# Nanobody variants against a bacterial transcriptional activator domain-containing protein

The target is a bacterial transcriptional activator domain-containing protein from Pseudomonadota.

Target sequence, possibly a single domain: MFDLQQLPVSVPATDEHRNYPLHIYTLGRFSVSRGIEPIRFARKAQHRPLELLKVLVALGGREVATDQLAMALWPESEGDEAYNAFEITLHRLRRLVGVDKALVLSNGLLTLDNQLCWVDVWAFEQATGQAEALLNSSQPDPDELAILSSRLLSLYHGHFLGRETPEPWSISLRERLRSKFLRHLMDVARHWERVGRHEAAIQCYLKGLEVDDLAEIFYQRLMVCYHQLGRRSEALAVYRRCRTTLSLILSITPSAATEAIHRRLI

Starting nanobody, numbered sequentially along the chain: EVQLVESGGRLVRTGGSLRLSCAASGSISSLNSFGWFRQAPGKEREVVALIFPIFNGAWHADFVKGRFTISRDNAKNTVYLQMNSLKPEDTAVYYCAAARKFSNFDYWGQGTQVTVSS

Modelled complex:
Amino acid sequence: MFDLQQLPVSVPATDEHRNYPLHIYTLGRFSVSRGIEPIRFARKAQHRPLELLKVLVALGGREVATDQLAMALWPESEGDEAYNAFEITLHRLRRLVGVDKALVLSNGLLTLDNQLCWVDVWAFEQATGQAEALLNSSQPDPDELAILSSRLLSLYHGHFLGRETPEPWSISLRERLRSKFLRHLMDVARHWERVGRHEAAIQCYLKGLEVDDLAEIFYQRLMVCYHQLGRRSEALAVYRRCRTTLSLILSITPSAATEAIHRRLI
Amino acid sequence: EVQLVESGGRLVRTGGSLRLSCAASGSISSLNSFGWFRQAPGKEREVVALIFPIFNGAWHADFVKGRFTISRDNAKNTVYLQMNSLKPEDTAVYYCAAARKFSNFDYWGQGTQVTVSS
Repeated sequence: MFDLQQLPVSVPATDEHRNYPLHIYTLGRFSVSRGIEPIRFARKAQHRPLELLKVLVALGGREVATDQLAMALWPESEGDEAYNAFEITLHRLRRLVGVDKALVLSNGLLTLDNQLCWVDVWAFEQATGQAEALLNSSQPDPDELAILSSRLLSLYHGHFLGRETPEPWSISLRERLRSKFLRHLMDVARHWERVGRHEAAIQCYLKGLEVDDLAEIFYQRLMVCYHQLGRRSEALAVYRRCRTTLSLILSITPSAATEAIHRRLI
Repeated sequence: EVQLVESGGRLVRTGGSLRLSCAASGSISSLNSFGWFRQAPGKEREVVALIFPIFNGAWHADFVKGRFTISRDNAKNTVYLQMNSLKPEDTAVYYCAAARKFSNFDYWGQGTQVTVSS
């Protein structure tokens, strides 16, 4: 058993599974663990209970109206029918996760208990908030920022619910988390550039392109960072990747700003 | 599929210095953290220092702050522990460890003995 008291507050505990009986992973894939043991799902029999959990997380997981959940899951059903289906589905979800009081229904509001449940979206939101606060401080500790950024990269494996077909109830959270991740990467990378740590900035920008390979600003900053390090061939390779990607996907050429940076390299 | 091999442990006098090395091989691109741990006879294993390779962010336990420094050579896939101002209570087997998840160390080296004589 490792002693977690010596880690900085902003670094996640090394024994998070010990402190939370239920772990829910939604960023880049969907998975649920009871302690350290993944819960195995039969596809057909458990689709609705798992979808209820996904909708609950998508809507924040705290004091979510049962009418809102029922409408998301059964948009074609009448009120009483949808509510009856919701009750049956919630019962099945409770049995599936097997953690007493993890799903609390009170006064028509459903809550995923934050003392019993660890949710990667919540950890991500907390970590981004901590990183923003650190970047707004007068002298950000570079080790603390590096650790927070590493945590964010370890949490964000891709879109909310990954490759699943986006449902209407998931689109808002999916885009908000993606935008927040890309904004964090830009803010951190610009900090690394400002303090002369161009290699760290490059790591952020490369990760940003994995999430959005059409974001010209990341290509532009990469070219500048490689140039600052004297790695001209790699800067030129970044330009070629930008040109090829924009042509193949959007049938356009790089912007004037991108071409201006390119001209400085040749 | 990750292999960790420590080296550099030996006998050293109080106040001396020592550098431990940990060579990592295998499927290392998926690893989110590396660490140095130690275990003295009859005591539980404890975390000494952690490093997060993407940004080289480092964390050190309070009992080694200012004396030990974790670092990493990305080109060699090697993690180091520079140990200065050694004390007899630093005597332990030192283990290198790595994690795919931020908080779960799944991969361990065999350990290297450090002995600090008075």

All structures and binding outcomes here are computed predictions, not laboratory measurements.

## CDR2 and CDR3 at the target surface

In the binder's CDR3, F102 rests against target residues P12, S150 and R151. Does F102L leave binding unchanged?

Prediction: No, binding drops sharply, and the starting design remains the parent, the best design so far on which each variant is built. The variant has no reliable bound pose. Leucine is still hydrophobic, so this site probably needs the reach or flat face of the ring.

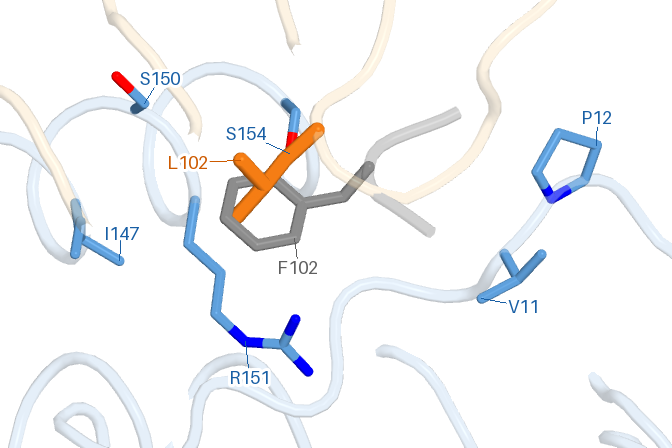
F102L, with the old side chain in gray, the new one in orange, and target V11, P12, I147, S150, R151 and S154 in blue. The close-ups each come from a single predicted structure, whose polar contacts are dashed; some don't hold up in repeat predictions, and the text doesn't count them.

G57, in the binder's CDR2, only grazes target D143, A146 and I147. Is binding stronger or weaker with G57M?

Prediction: Much weaker, so glycine stays. The nanobody can no longer be placed with confidence. There may be no room for a side chain where this loop passes the target helix.

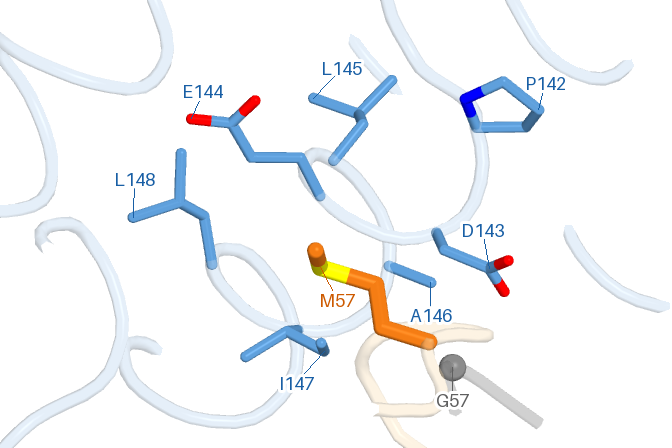
G57M laid onto the parent's pose, beside target residues P142 through L148.

The binder's neighbouring N56 lightly touches target D143 and R197. What is the net effect of N56D on binding?

Prediction: A net gain, and N56D is carried forward. D56 only brushes target D143, but binder F55 now packs against target W192, and the backbones of binder F105 and target F2 form a hydrogen bond. A negative charge may suit the nearby target R197, although no salt bridge appears.

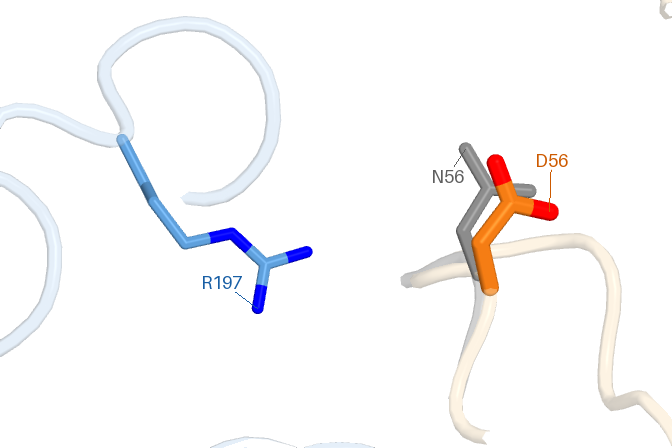
N56D, shown with target R197.

The binder's S103, in CDR3, lies against target L4, and their backbones share a hydrogen bond. Is the S103L variant worse at binding than the parent?

Prediction: No, it is better, and S103L joins N56D in the parent. L103 makes only glancing contact with target L4 and T14, the hydrogen bond is gone, and binder F55 loses its contact with target W192. Leucine may suit the target's hydrophobic N-terminal residues, but these contacts do not explain the gain.

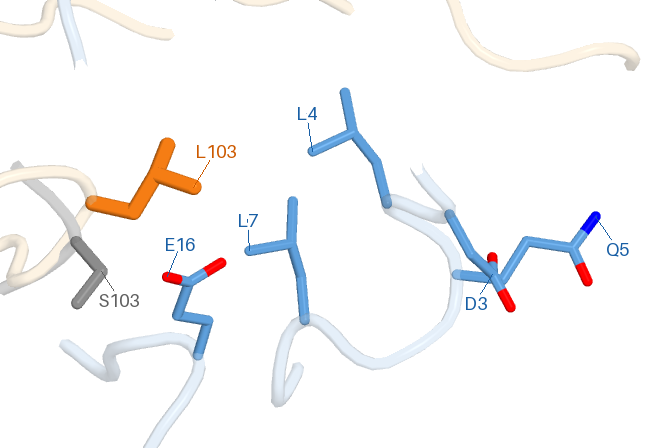
S103L, shown with target D3, L4, Q5, L7 and E16.

In this parent, binder G57 still skims target D143, A146 and I147. Does G57N leave binding unchanged?

Prediction: No, binding falls steeply, and the mutation is dropped. No convincing complex emerges. Polar asparagine fares as badly as hydrophobic methionine, which points to space or backbone shape more than polarity.

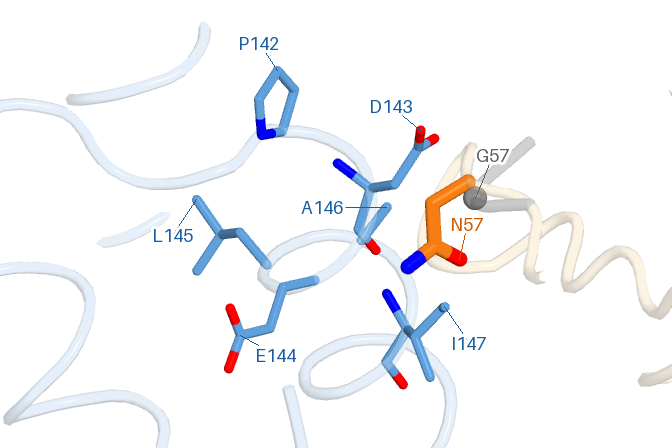
G57N laid onto the parent's pose, beside target residues P142 through I147.

The binder's D106, in CDR3, has no lasting contact with the target. Does D106G make binding stronger or weaker?

Prediction: Neither; it is about equal, and the parent keeps D106. Glycine makes no steady contact either. Elsewhere, binder W59 meets target P8, binder F102 trades target S150 for I147, and binder K101 approaches target R29, another positive charge. These changes may be minor or may offset one another.

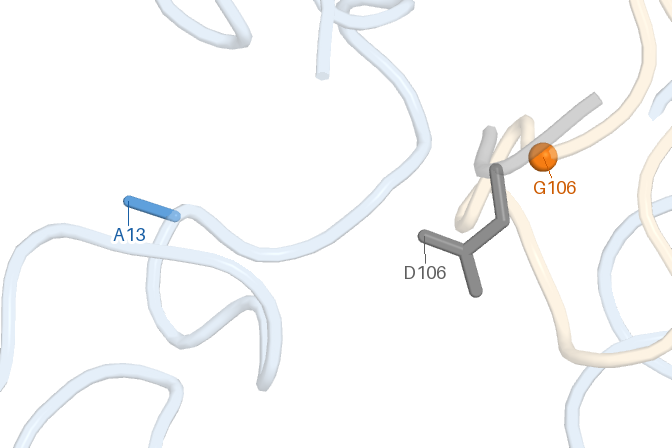
D106G, shown with target A13.

## CDR2 against the target helices

The binder's F52 lays its ring against target I147 and S150. What is the net effect of F52M?

Prediction: A large loss of binding, so F52 stays. The variant finds no dependable placement on the target. Flexible methionine keeps the hydrophobic character but probably cannot replace a rigid aromatic face against the helix.

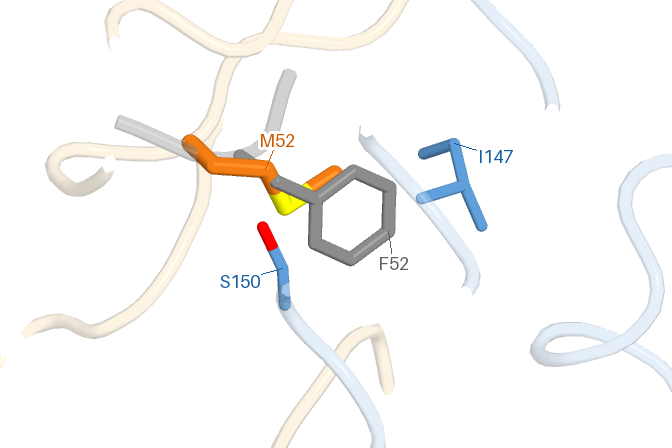
F52M, shown with target I147 and S150.

The binder's F55 nestles among target A146, S149, S150, L153, A200 and C204, while its backbone hydrogen-bonds to target R197. Does the F55W variant bind worse than the parent?

Prediction: Yes, far worse, and it is set aside. W55 keeps target S149 and C204 and reaches W192 and Q203, but gives up the other contacts. Target D143 also loses its hydrogen bond to binder A58 and engages binder W59 and H60 instead. The larger ring seems unable to sit as phenylalanine does, disturbing the rest of the loop.

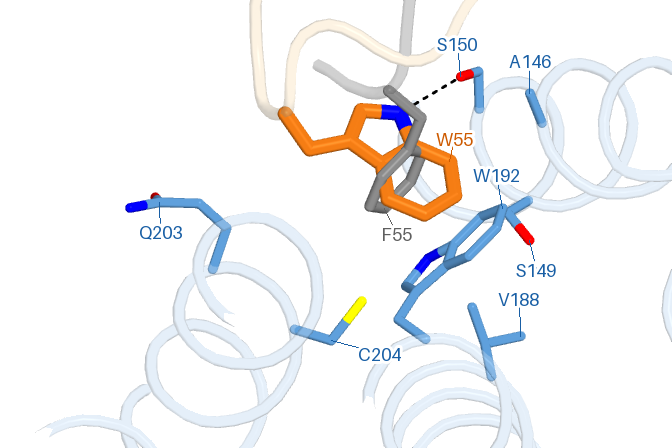
F55W among target A146, S149, S150, V188, W192, Q203 and C204.

G57A adds just a methyl group where the binder's glycine passes target D143, A146 and I147. Does binding stay the same?

Prediction: No, it goes down greatly, and glycine is retained. Again there is no trustworthy pose. Since even alanine is so costly, the loop probably needs either a very close approach to the helix or backbone angles that favor glycine.

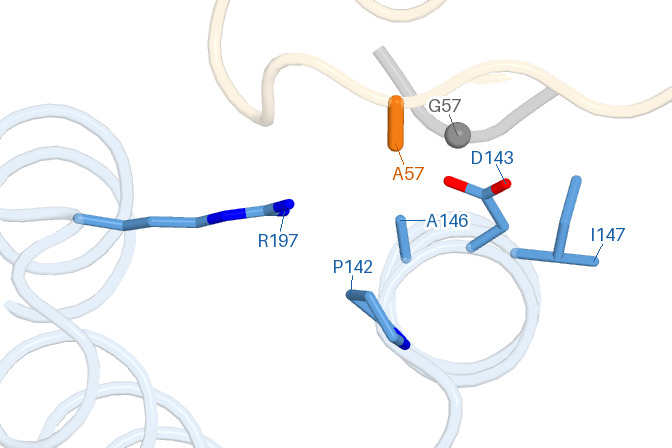
G57A, shown with target P142, D143, A146, I147 and R197.

The binder's I54 leans on target L153. Is binding stronger or weaker after I54M?

Prediction: Neither; the two are comparable, and I54 stays. M54 holds the same contact, while binder W59 gains target P8 and binder F102 moves from target S150 to I147. This site appears to accept either a branched or an unbranched hydrophobic side chain.

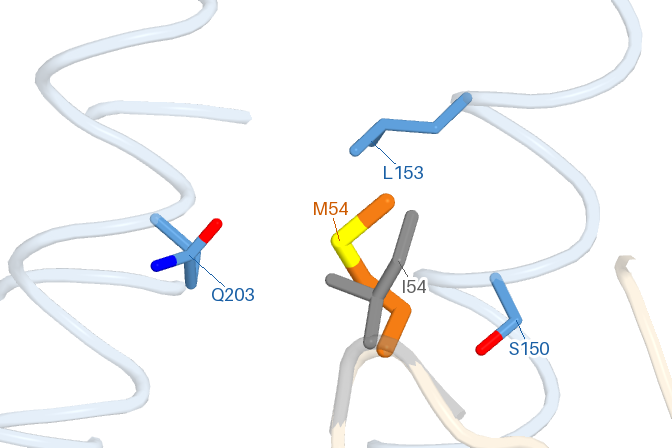
I54M, shown with target S150, L153 and Q203.

## CDR1

The binder's F34 makes no steady contact with the target. What is the net effect on binding when the parent takes on F34I?

Prediction: A net gain, so the parent now carries F34I, N56D and S103L. I34 has no steady target contact either, but other binder residues gain some. N32 hydrogen-bonds to the backbone of target S150, the D56 backbone bonds to target R197, and W59 packs against target I147. The smaller side chain may act indirectly, letting the binding loops settle differently.

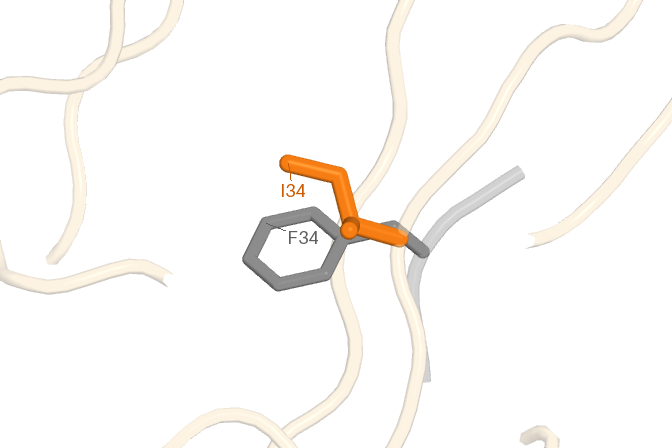
F34I, with no target residue close enough to be drawn.

N32H replaces the binder asparagine that now hydrogen-bonds to the backbone of target S150. Is this variant a worse binder than the parent?

Prediction: Yes, much worse, so N32 is kept. H32 merely brushes target S150 and S154, without the hydrogen bond. Backbone hydrogen bonds from binder D56 to target R197 and from binder F102 to target S154 also disappear. The bulkier ring probably cannot match the amide's geometry, and it may displace neighbouring loops.

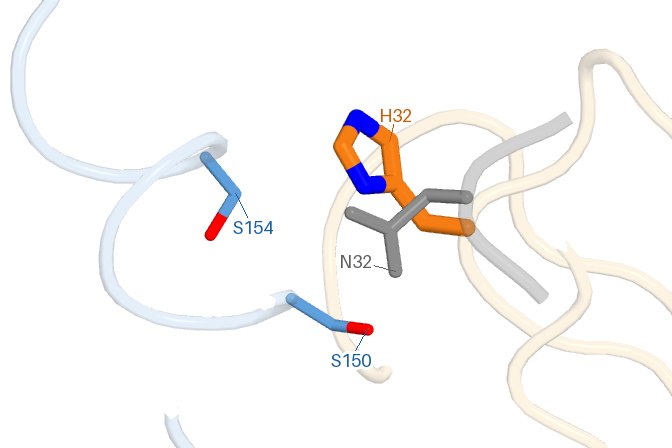
N32H, shown with target S150 and S154.

## Aromatic positions in CDR2 and CDR3

The binder's F52 still sits against target I147 and S150. Does enlarging its ring with F52W leave binding unchanged?

Prediction: No, binding goes down, and the parent stands. W52 keeps those contacts, but the nanobody shifts. Binder F105 gains target F2, while binder D56, W59 and F102 lose their respective contacts with target R197, I147 and S150. Taken with F52M, this suggests that an aromatic ring matters here and that phenylalanine is the better size.

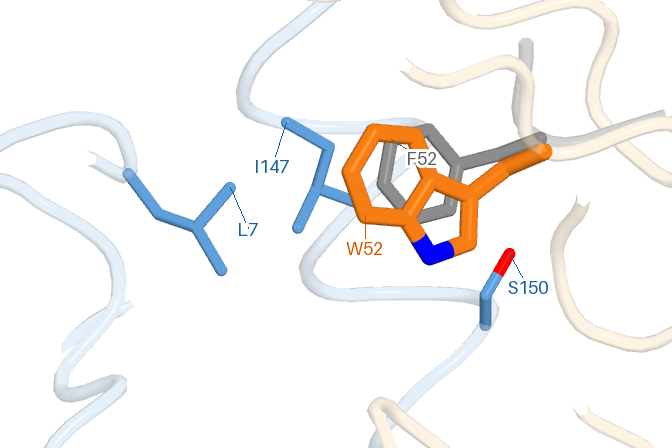
F52W, shown with target L7, I147 and S150.

In the current parent, binder F55 is surrounded by target A146, S149, S150, L153 and C204. Is binding stronger or weaker with F55S?

Prediction: Far weaker, and F55 remains. No well-defined bound pose is found. Small, polar serine would probably leave this pocket unfilled and bury little hydrophobic surface.

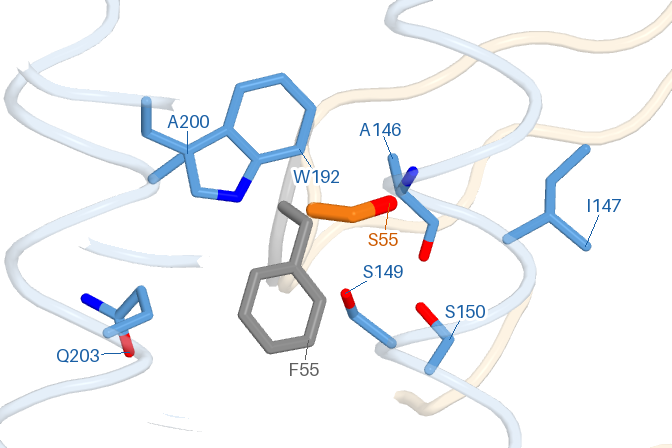
F55S laid onto the parent's pose, among target A146, I147, S149, S150, W192, A200 and Q203.

The binder's F105, in CDR3, makes only slight contact with target L7. What is the net effect of F105L?

Prediction: A large net loss of binding, so the mutation is not kept. L105 packs against target F2 and L4 in a shifted pose, where binder L50 also meets target L4 and L7, and binder L103 meets target Q5. However, binder N32 loses its hydrogen bond to target S150, and binder F102 loses both its packing against target I147 and its bond to S154. Extra contact with the target's N-terminus apparently does not make up for a poorer fit on the helix.

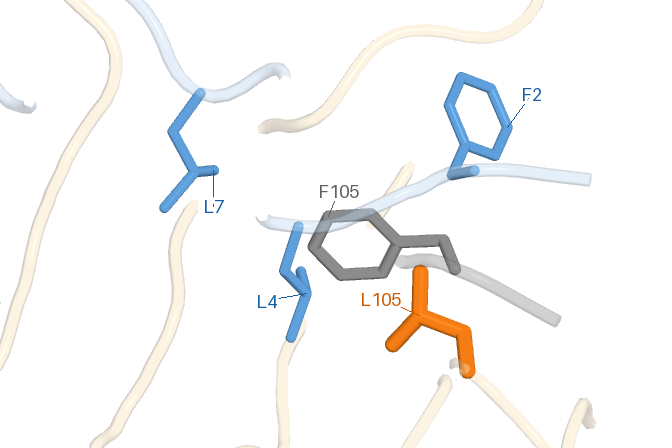
F105L, shown with target F2, L4 and L7.

F55H puts a smaller, polar ring where the binder's phenylalanine contacts target A146, S149, S150, L153 and C204. Is this variant worse at binding than the parent?

Prediction: Yes, by a wide margin, and the parent is unchanged. The pose shifts, with H55 keeping most of the packing but exchanging target C204 for W192. It hydrogen-bonds to target S149 and W192, and through its backbone to R197, while binder W59 reaches target L7. The new bonds probably do not repay the cost of taking a polar ring out of water and losing phenylalanine's hydrophobic fit.

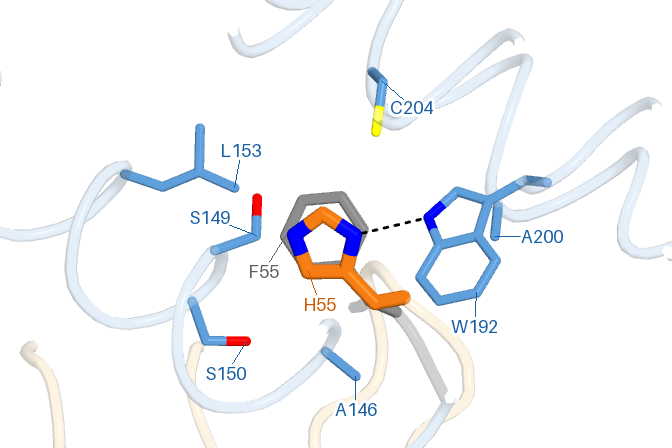
F55H among target A146, S149, S150, L153, W192, A200 and C204.

## The whole interface

The best design carries F34I, N56D and S103L. It is predicted to bind far better than the start, and its interface is modelled with confidence.

Final sequence: EVQLVESGGRLVRTGGSLRLSCAASGSISSLNSIGWFRQAPGKEREVVALIFPIFDGAWHADFVKGRFTISRDNAKNTVYLQMNSLKPEDTAVYYCAAARKFLNFDYWGQGTQVTVSS

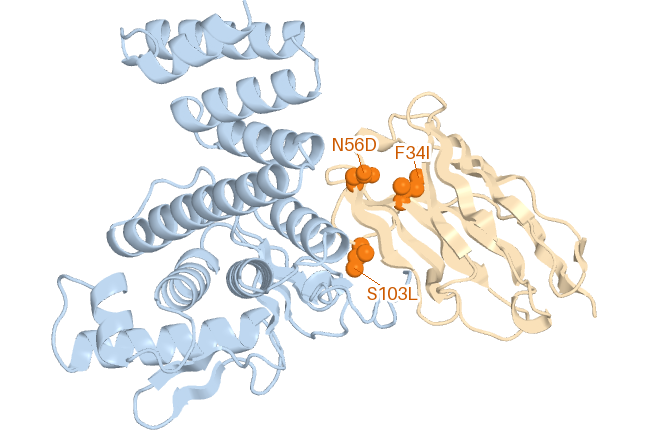
The final complex, with the target in pale blue, the binder in pale orange, and the side chains changed by F34I, N56D and S103L as orange spheres.

The predictions favor a binder that packs closely along the target helix from D143 to S154. Binder F55 fills the pocket lined by target A146, S149, S150, L153 and C204. Binder F52 covers target I147 and S150, and binder F102 contacts the same residues along with R151. Phenylalanine is favored over every replacement tried at these positions. Binder position 57 calls for glycine, whereas position 54 accepts isoleucine or methionine against target L153.

Around this core, the favored binder has N32 hydrogen-bonded to the backbone of target S150, and the backbones of its D56, A58 and F102 bonded to target R197, D143 and S154, respectively. In the final model, binder L103 packs against target L4 and L7, with framework residues F37 and V47 also meeting L7. Isoleucine at binder position 34 and phenylalanine at 105 are favored despite little or no direct contact, while position 106 tolerates glycine.

The predictions argue against adding a side chain at binder position 57, enlarging or removing the rings at 52 and 55, placing histidine at 32 or 55, and substituting leucine at 102 or 105. They favor preserving the snug fit on the helix over adding contacts that shift the pose.